# A nanobody against Csx16: recognition across strands and loops

The site on Csx16, a CRISPR-associated protein from Pseudomonadota, posed a problem of mixed chemistry. Its strands set valines and leucines close to arginines and glutamates, while a neighbouring helix end and loops offered glutamines and backbone polar groups. A binder had to cover hydrocarbon without stranding charges or hydrogen-bonding groups away from water. All structures and outcomes here came from computational prediction, and real binding may differ.

Target sequence: MGLRNDIEHGGYRKKLLPADAISEQLERFVSEFERAQPSEVAPPKPGAVWFVSRHPGAVEWARRQGIQVDRLVDHLEIDQVQESDVVIGTLPVHLAAAVSARGARFLNLSLDLPPDERGKELSTDDLERFGARLEEYRLERIGEHRPASI

Starting nanobody: QVQLVESGGGLVQAGGSLRLSCAASGNIRSILQMGWYRQTPGSQRELVATITNFRDSGAGNTNYVDSVKGRFTISGDNAKNTVYLQMSSLKPEDTAVYYCNLNLFPNPNGRLENYWGQGTQVTVSS

The predicted pose of the binder on its target:
């Protein structure tokens, strides 16, 4: 048995920082970055990790997953998304398709939300309780139907 | 099973240089992000540098903690699933155990996979 197996079964949890400690460091980093970046800033470097959410707990949830976020936004300005970017969060289908069309990857923040929890602000613990996960989609707009002129 | 093997640590005098390597092996579908963290006894593990989407290029999108900007450079080699940390102008304050971190894009079950290496000691004498 190699040293890696010890870490993966028991040593991993014991030798790594507790999840709360890692989360605190990531939260400080993301909060500092967010405050320094106005919502309509210049495009980030290629290969940026975007997080698109209005849920207050969503950034902390991403931190618990070990993800460093470069841009946290309420809504995505699609013209700022570059090839090789990663966009995480929730988007209308047409924006998710536009992300894919620009050569970026889209990770949907998926929840098993009970009907009586719709419209409520969700904490990080709520997101975990509701099965929060990342699902990758590659979406393509197939066609367009224009409304008839009256 | 994914394995991370770190190398390149050691003892160096202040002002010196070291290059750390971290090779990922096993079932590597698609790398979201790799990075280096460091820890001293009694302290929390601290971010040092990350690189995102380097699989298709060596440059990727990089981020650094302020204390290492201009001194450390993270880079990737997508053919080898390997990330490097070039450390220059080393200071005694850089003394720590350095850990490699790997995040993969979700597999079809939607589960994000996160892995850590065993760590490599860097000691900078004054």
């Amino acid at each position: 048995m190699g040293l890696r197996n010890d870490i993966e079964h028991g040593g991993y949890r014991k030798k790594l920082l507790p999840a709360d400690a890692i989360s605190e460091q990531l939260e400080r980093f993301v909060s500092e970055f967010e405050r320094a970046q106005p919502s309509e800033v210049a495009p980030p470097k290629p290969g940026a990790v975007w997080f698109v959410s209005r849920h207050p707990g969503a950034v902390e949830w991403a931190r618990r997953q070990g993800i460093q976020v470069d841009r946290l936004v309420d809504h995505l300005e699609i013209d700022q998304v570059q090839e090789s970017d990663v966009v995480i969060g929730t988007l209308p289908v047409h924006l998710a398709a536009a992300v894919s069309a620009r050569g970026a990857r889209f990770l949907n923040l998926s929840l098993d939300l009970p009907p009586d929890e719709r419209g409520k602000e969700l904490s990080t613990d709520d997101l975990e309780r509701f099965g929060a996960r990342l699902e990758e989609y590659r979406l393509e707009r197939i066609g367009e139907h224009r409304p008839a002129s009256i | 099973q994914v394995q991370l093997v770190e190398s390149g640590g050691g003892l160096v005098q202040a002002g010196g240089s070291l290059r750390l390597s971290c090779a990922a092996s096993g079932n590597i579908r698609s790398i979201l992000q790799m990075g280096w963290y460091r820890q001293t006894p009694g302290s929390q593990r601290e971010l040092v540098a990350t690189i995102t989407n380097f699989r298709d290029s060596g440059a990727g999108n990089t981020n650094y903690v302020d204390s290492v900007k201009g001194r450390f450079t993270i880079s990737g080699d997508n053919a080898k699933n390997t990330v490097y940390l070039q450390m220059s102008s080393l200071k005694p304050e850089d003394t720590a155990v350095y850990y490699c971190n790997l995040n993969l894009f979700p597999n079809p079950n939607g589960r994000l996979e996160n892995y850590w290496g065993q760590g490599t000691q860097v000691t900078v004498s004054s």

Residues are numbered sequentially along each chain, not by an antibody scheme. Every substitution was in the nanobody, and each variant was built from and compared with the working design, the best up to that point.

## CDR3 and the surface from Gln65 to Leu134

The first variant had alanine in place of Pro106, phenylalanine in place of Arg111 and isoleucine in place of Leu112. The proline had rested on the target's Leu107 and Leu134, the arginine had grazed Leu134, and the leucine had lain against Gln65 and Ile67. Predicted affinity was far lower, and no reliable binding arrangement emerged. Losing the proline's rigidity and packing may have unsettled CDR3, although any of the three substitutions could have been responsible.

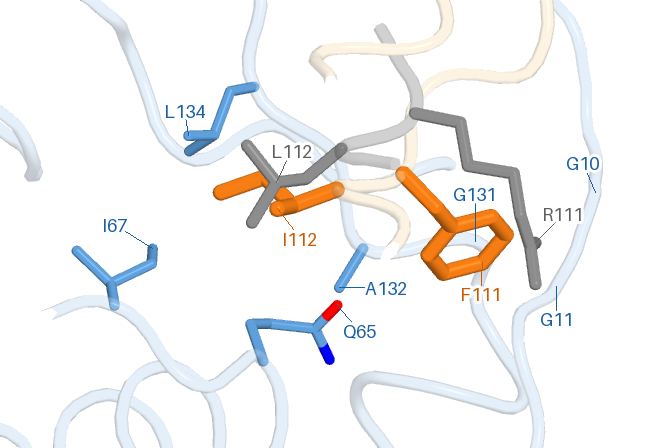
Isoleucine at 112 and phenylalanine at 111 near the target's Gln65, Ile67 and Leu134, with old side chains gray, new ones orange and target residues blue. Each close-up shows one of several predicted models, with close polar atoms joined by dashes; only those that persist from model to model count as bonds in the text.

Next came glutamine in place of Arg55, which had no lasting target contact, and leucine in place of Asn101, which brushed the target's Gly66. The pair was predicted to be helpful and entered the working design. Leu101 packed on Gly66, Gln55 stayed free, and the nanobody shifted, losing the hydrogen bond from its Tyr37 to the target's Gln68. Glycine leaves backbone exposed for close packing, which may have suited leucine, but the substitutions were not tested separately.

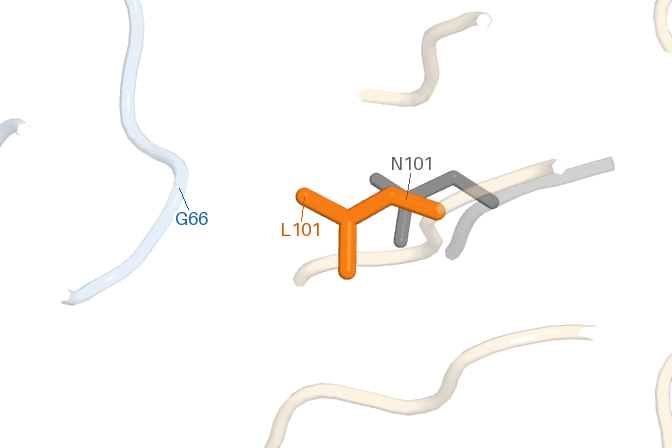
Leucine in place of Asn101, beside the target's Gly66.

Another variant combined serine in place of Gln33, alanine in place of Leu104 and methionine in place of Asn114. Gln33 had packed on the target's Gln68 and hydrogen-bonded to its backbone, Asn114 had bonded to the backbone of Gln65, and Leu104 had lacked a regular partner. Together they were predicted to boost binding greatly, and all three were kept.

Ser33 now bonded to the backbone of Gly66, and Met114 packed on Gln65. In the shifted complex, the nanobody's Leu32 reached the target's Leu107, and its Arg29 formed a salt bridge with Glu136 despite approaching the like-charged Arg105. Its Thr50 and Thr52 lost earlier packing. Smaller side chains may have let the nanobody settle closer to the strands.

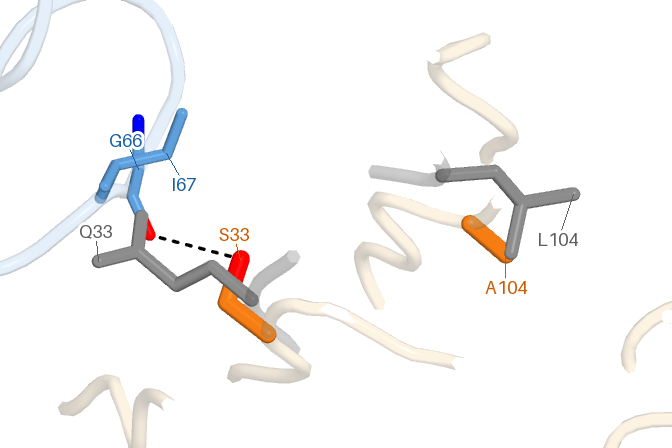
Serine at 33 and alanine at 104, with the target's Gly66 and Ile67 and the old binder laid onto the new pose.

## CDR1 and CDR2 around Val86 and Arg105

Lysine in place of Arg29 was paired with tyrosine in place of Asn53. The arginine had bridged to the target's Glu136, while the asparagine had packed on Val86 and bonded to the backbones of Gly47 and Ser84. Predicted affinity fell. Lys29 found no stable partner, and Tyr53 bonded only through its backbone, to Arg105, as the nanobody moved. Keeping a positive charge had not kept the salt bridge, and the ring probably could not reproduce the small amide's fit.

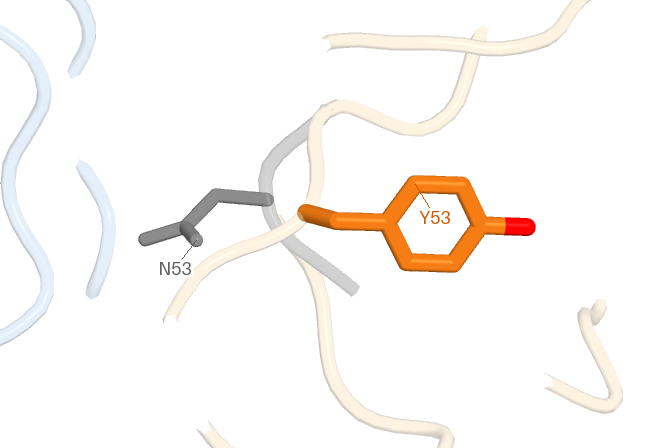
Tyrosine in place of Asn53, with the old binder laid onto the new pose and no target residue near enough to draw.

Threonine in place of Asn53 was then tried with serine in place of Gly110, whose backbone had bonded to that of the target's Glu136. This combination was predicted to be harmful. Thr53 retained the Val86 packing without the hydrogen bonds, Ser110 merely skimmed Leu134 through Glu136, and the nanobody's Arg29 lost its salt bridge. Threonine may have been too short to replace the amide, and serine may have restricted a backbone shape open to glycine.

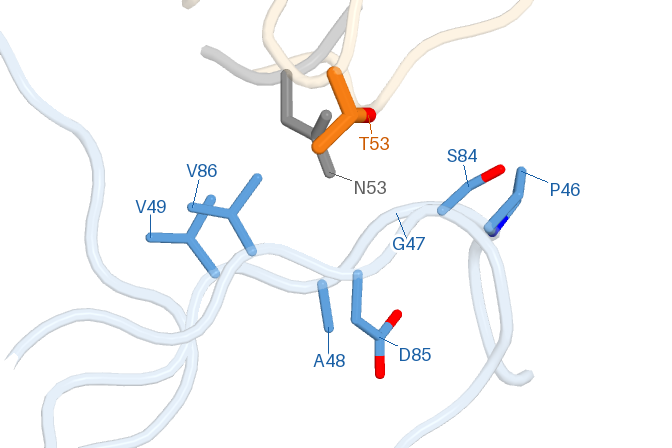
Threonine in place of Asn53, among the target's Gly47, Ser84 and Val86.

## The Arg133 to Glu136 strand and its surroundings

Arg111 of the working design lay against the target's Arg133 and Glu135, close to the former's positive charge. A variant put lysine in place of it and arginine in place of Tyr115, which had no persistent contact. The change was predicted to diminish binding. Lys111 packed only on Arg133, and Arg115 remained unengaged. Arginine's broad, flat guanidinium group may have covered this surface better than lysine's tip.

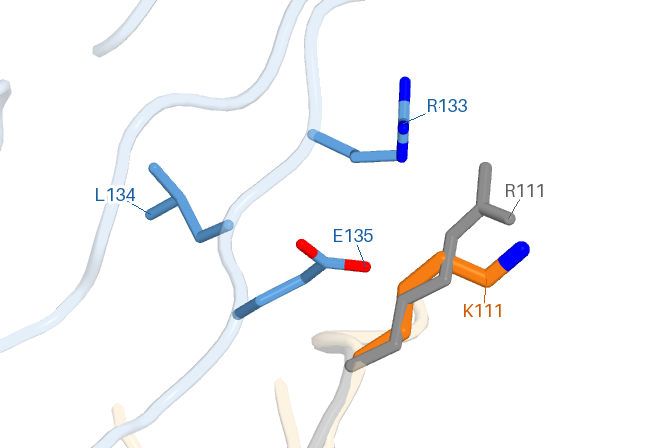
Lysine in place of Arg111, alongside the target's Arg133, Leu134 and Glu135.

Arginine in place of Ser33, phenylalanine in place of Leu101 and glutamine in place of Arg111 came together. Ser33 had bonded to the target's Gly66 backbone, Leu101 by now only grazed Gln65 and Gly66, and Arg111 had covered Arg133 and Glu135. Predicted affinity dropped steeply, leaving the placement uncertain. Crowding near Gly66 was a plausible cause, since both residues facing it had grown.

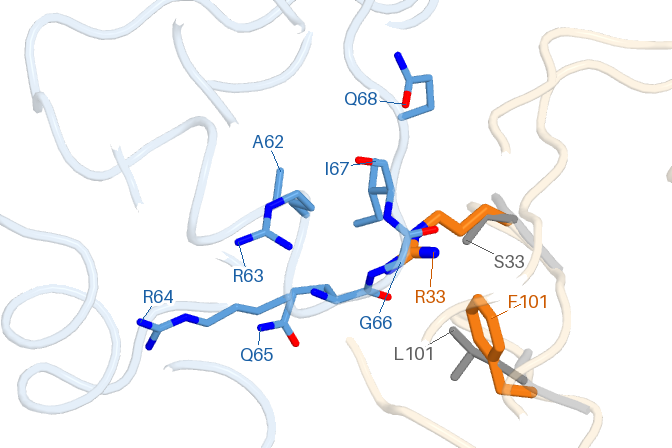
Arginine at 33 and phenylalanine at 101 near the target's Gln65, Gly66 and Ile67, with the variant laid onto the earlier design's pose.

The following variant carried methionine in place of Thr52, serine in place of Asn53 and tyrosine in place of Arg111. Thr52 had packed on the target's Gln68 and bonded to its backbone, Asn53 had engaged Gly47, Ser84 and Val86, and Arg111 had rested on Arg133 and Glu135. The set was predicted to be very harmful. Met52 packed on Val49 and Ile67, and Tyr111 kept the old packing and bonded to Arg133, but Ser53 hardly reached its partners. The new contacts apparently could not offset the loss of CDR2's backbone-directed hydrogen bonds and the Arg29 salt bridge.

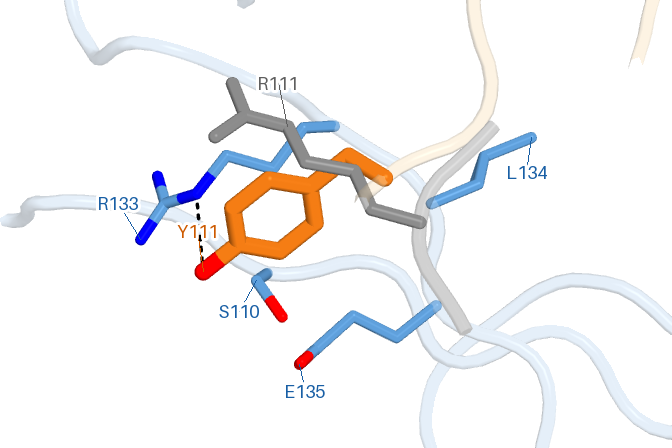
Tyrosine in place of Arg111, with the target's Arg133, Leu134 and Glu135.

Histidine in place of Arg29, the partner of the target's Glu136, accompanied phenylalanine in place of Asn103, which had bonded to the Gln65 backbone. Predicted affinity was much lower, and the complex could not be modelled with confidence. Histidine is shorter and mostly uncharged, and a phenyl ring offers no conventional hydrogen bond, so both polar links were probably forfeited.

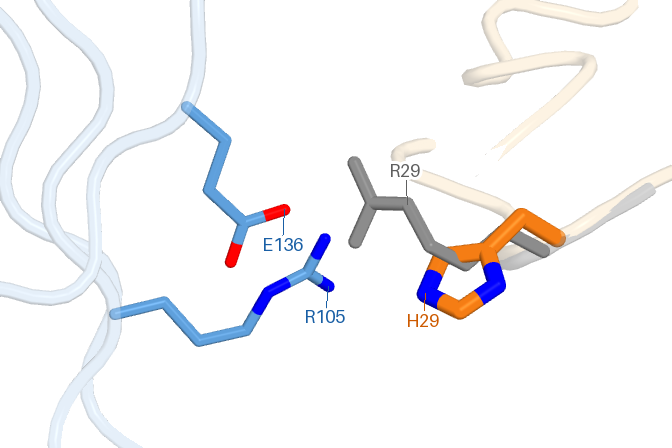
Histidine in place of Arg29 near the target's Arg105 and Glu136, with the variant laid onto the earlier design's pose.

Isoleucine in place of Phe105 was combined with aspartate in place of Gly110. The phenylalanine had spanned the target's Leu107 and Glu136, and the glycine had paired with the Glu136 backbone. These substitutions were predicted to diminish binding. Ile105 reached only Glu136, the nanobody's Leu32 also left Leu107, and Asp110 sat near the like-charged Glu135 without the backbone bond. Reduced hydrophobic cover and charge repulsion may both have contributed.

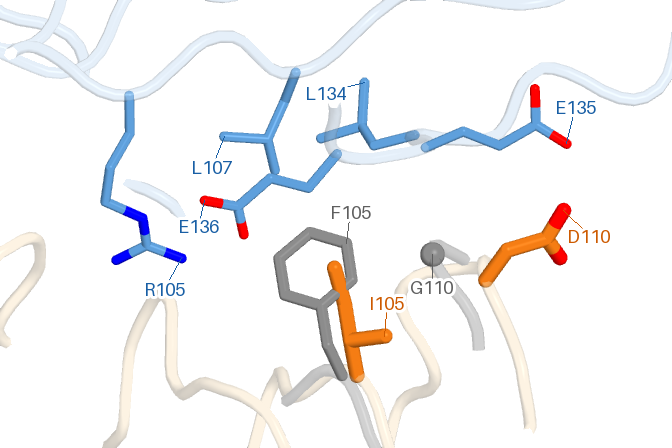
Aspartate at 110 and isoleucine at 105, with the target's Leu107, Glu135 and Glu136.

## The Pro46 loop, Gly66 and the hydrophobic patch

Threonine in place of Gln55, which had brushed the target's Pro46, Gly47 and Ser84, came with phenylalanine in place of the unengaged Tyr115. The pair was predicted to be harmless but no real gain, and was not adopted. Thr55 just reached Pro46 and Phe115 stayed free, consistent with both lying at the margin.

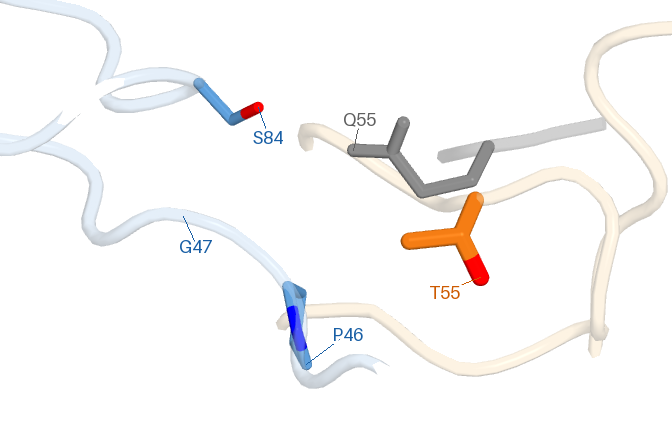
Threonine in place of Gln55, near the target's Pro46, Gly47 and Ser84.

Glycine in place of Arg29 was tested with arginine in place of Leu32. Arg29 had paired with the target's Glu136, and Leu32 had nestled among Ile67, Val86 and Leu107. Predicted affinity fell sharply, and no dependable complex was obtained. Burying a charge among hydrocarbon side chains is costly and probably mattered here, though the salt bridge was removed too.

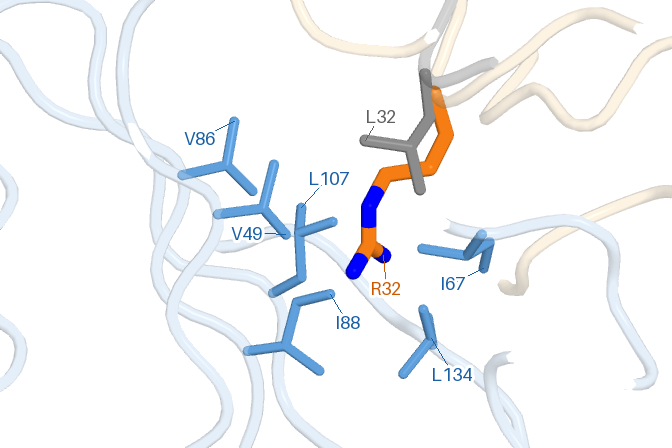
Arginine in place of Leu32 among the target's Ile67, Val86 and Leu107, with the variant laid onto the earlier design's pose.

Alanine in place of Ile31 and tryptophan in place of Leu101 altered two light contacts, with the target's Arg105 and with Gln65 and Gly66, respectively. They were predicted to be strongly harmful. Ala31 bonded through its backbone to Arg105, while Trp101 only skimmed Gly66. The nanobody shifted, bringing its Leu47 onto the target's Gln25 and Phe29. As with phenylalanine at 101, the ring may have been too bulky.

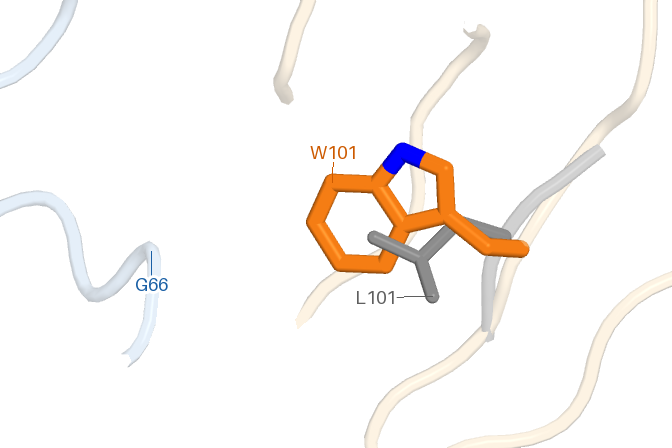
Tryptophan in place of Leu101 by the target's Gly66, with the old binder laid onto the new pose.

A further variant had isoleucine in place of Ala59, which had grazed the target's Pro46, and glycine in place of Arg111, which had lain on Arg133 and Glu135. Predicted affinity was far lower. Ile59 packed on Pro46, but Gly111 scarcely met the strand, and the neighbouring Gly110 lost its backbone bond to Glu136. The long side chain had perhaps helped hold CDR3 in register.

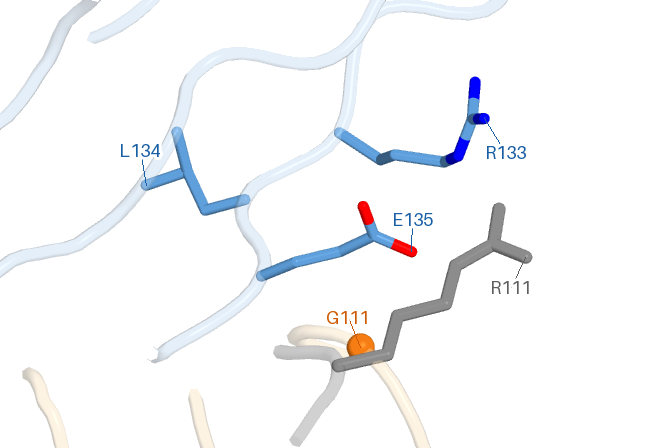
Glycine in place of Arg111, facing the target's Arg133, Leu134 and Glu135.

## Contacts near Ile67 and Val49

Serine in place of the marginal Gln55 was joined by lysine in place of Leu112, which had packed on the target's Leu134 and paired with its backbone. The variant was predicted to boost binding and became the working design. Ser55 made no lasting contact, while Lys112 kept both Leu134 interactions and also reached Ile67. As the nanobody shifted, its Thr50 packed on Gln68, its Thr52 on Val49, and its Ile31 backbone bonded to Arg105. Its Arg29 escaped the charge of Arg105, though Ser33 lost its hydrogen bond. Lysine's long methylene chain may have bridged the hydrophobic residues, but serine's share was unresolved.

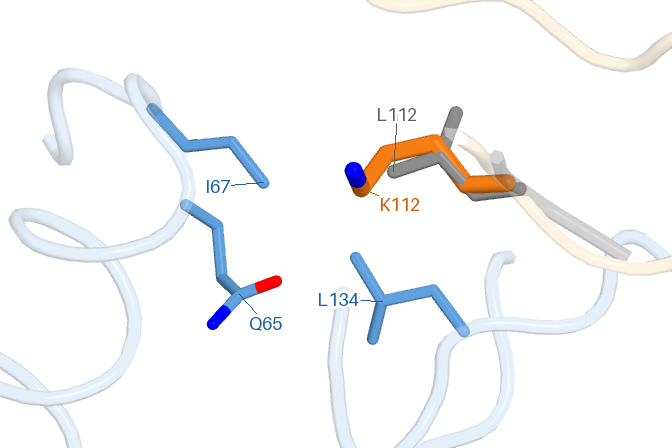
Lysine in place of Leu112, with the target's Gln65, Ile67 and Leu134.

Leucine in place of Ile31, whose backbone had bonded to the target's Arg105, was then paired with aspartate in place of Thr52, which had packed on Val49. The pair was predicted to diminish binding severely, and no trustworthy placement was found. A carboxylate against valine would shed water without gaining a partner, a likelier cause than the conservative substitution at 31.

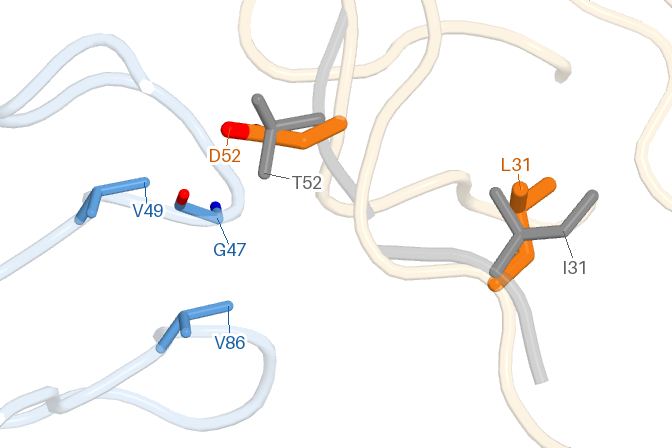
Aspartate at 52 and leucine at 31, with the target's Gly47, Val49 and Val86 and the variant laid onto the earlier design's pose.

## What the site favored

The best design overall carried Ser33, Ser55, Leu101, Ala104, Lys112 and Met114. Its predicted affinity was far higher than that of the starting nanobody, and its interface was confidently modelled.

Final nanobody: QVQLVESGGGLVQAGGSLRLSCAASGNIRSILSMGWYRQTPGSQRELVATITNFSDSGAGNTNYVDSVKGRFTISGDNAKNTVYLQMSSLKPEDTAVYYCLLNAFPNPNGRKEMYWGQGTQVTVSS

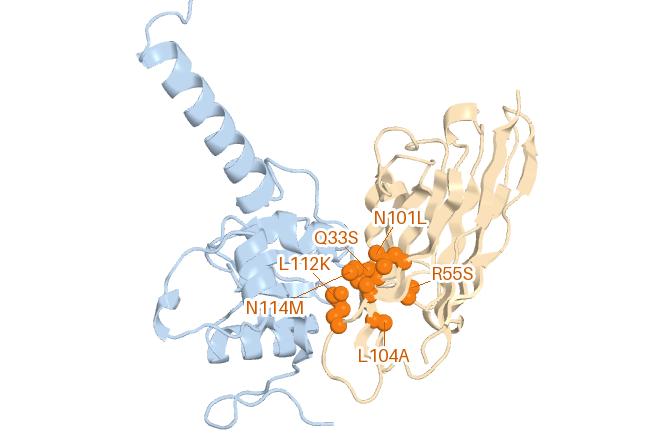
The whole final complex, with the target pale blue, the nanobody pale orange and side chains that differ from the start as orange spheres.

The predictions favored hydrocarbon cover for the target's Val49, Ile67, Val86, Leu107 and Leu134, supplied by the nanobody's Leu32, Thr52, Phe105 and the stem of Lys112. Around this patch they favored compact hydrogen-bonding groups: Asn53 to the target's Ser84 and Arg105, Asn103 to Gln65, and framework Asn61 and Asn63 to Asp70 and Lys45. The backbones of Ile31 and Lys112 added bonds to Arg105 and Leu134, and Met114 packed on Gln65.

Every variant replacing the nanobody's Arg29, Asn53, Gly110 or Arg111 fared worse, although the Arg29 salt bridge was not among the final design's firm contacts. Position 55 accepted various neutral polar residues. Because substitutions always came in groups, these preferences remain inferences. The predictions argued against charged groups at 32 or 52, bulk at 33, aromatic rings at 101 or 103, and an acidic side chain beside the target's Glu135.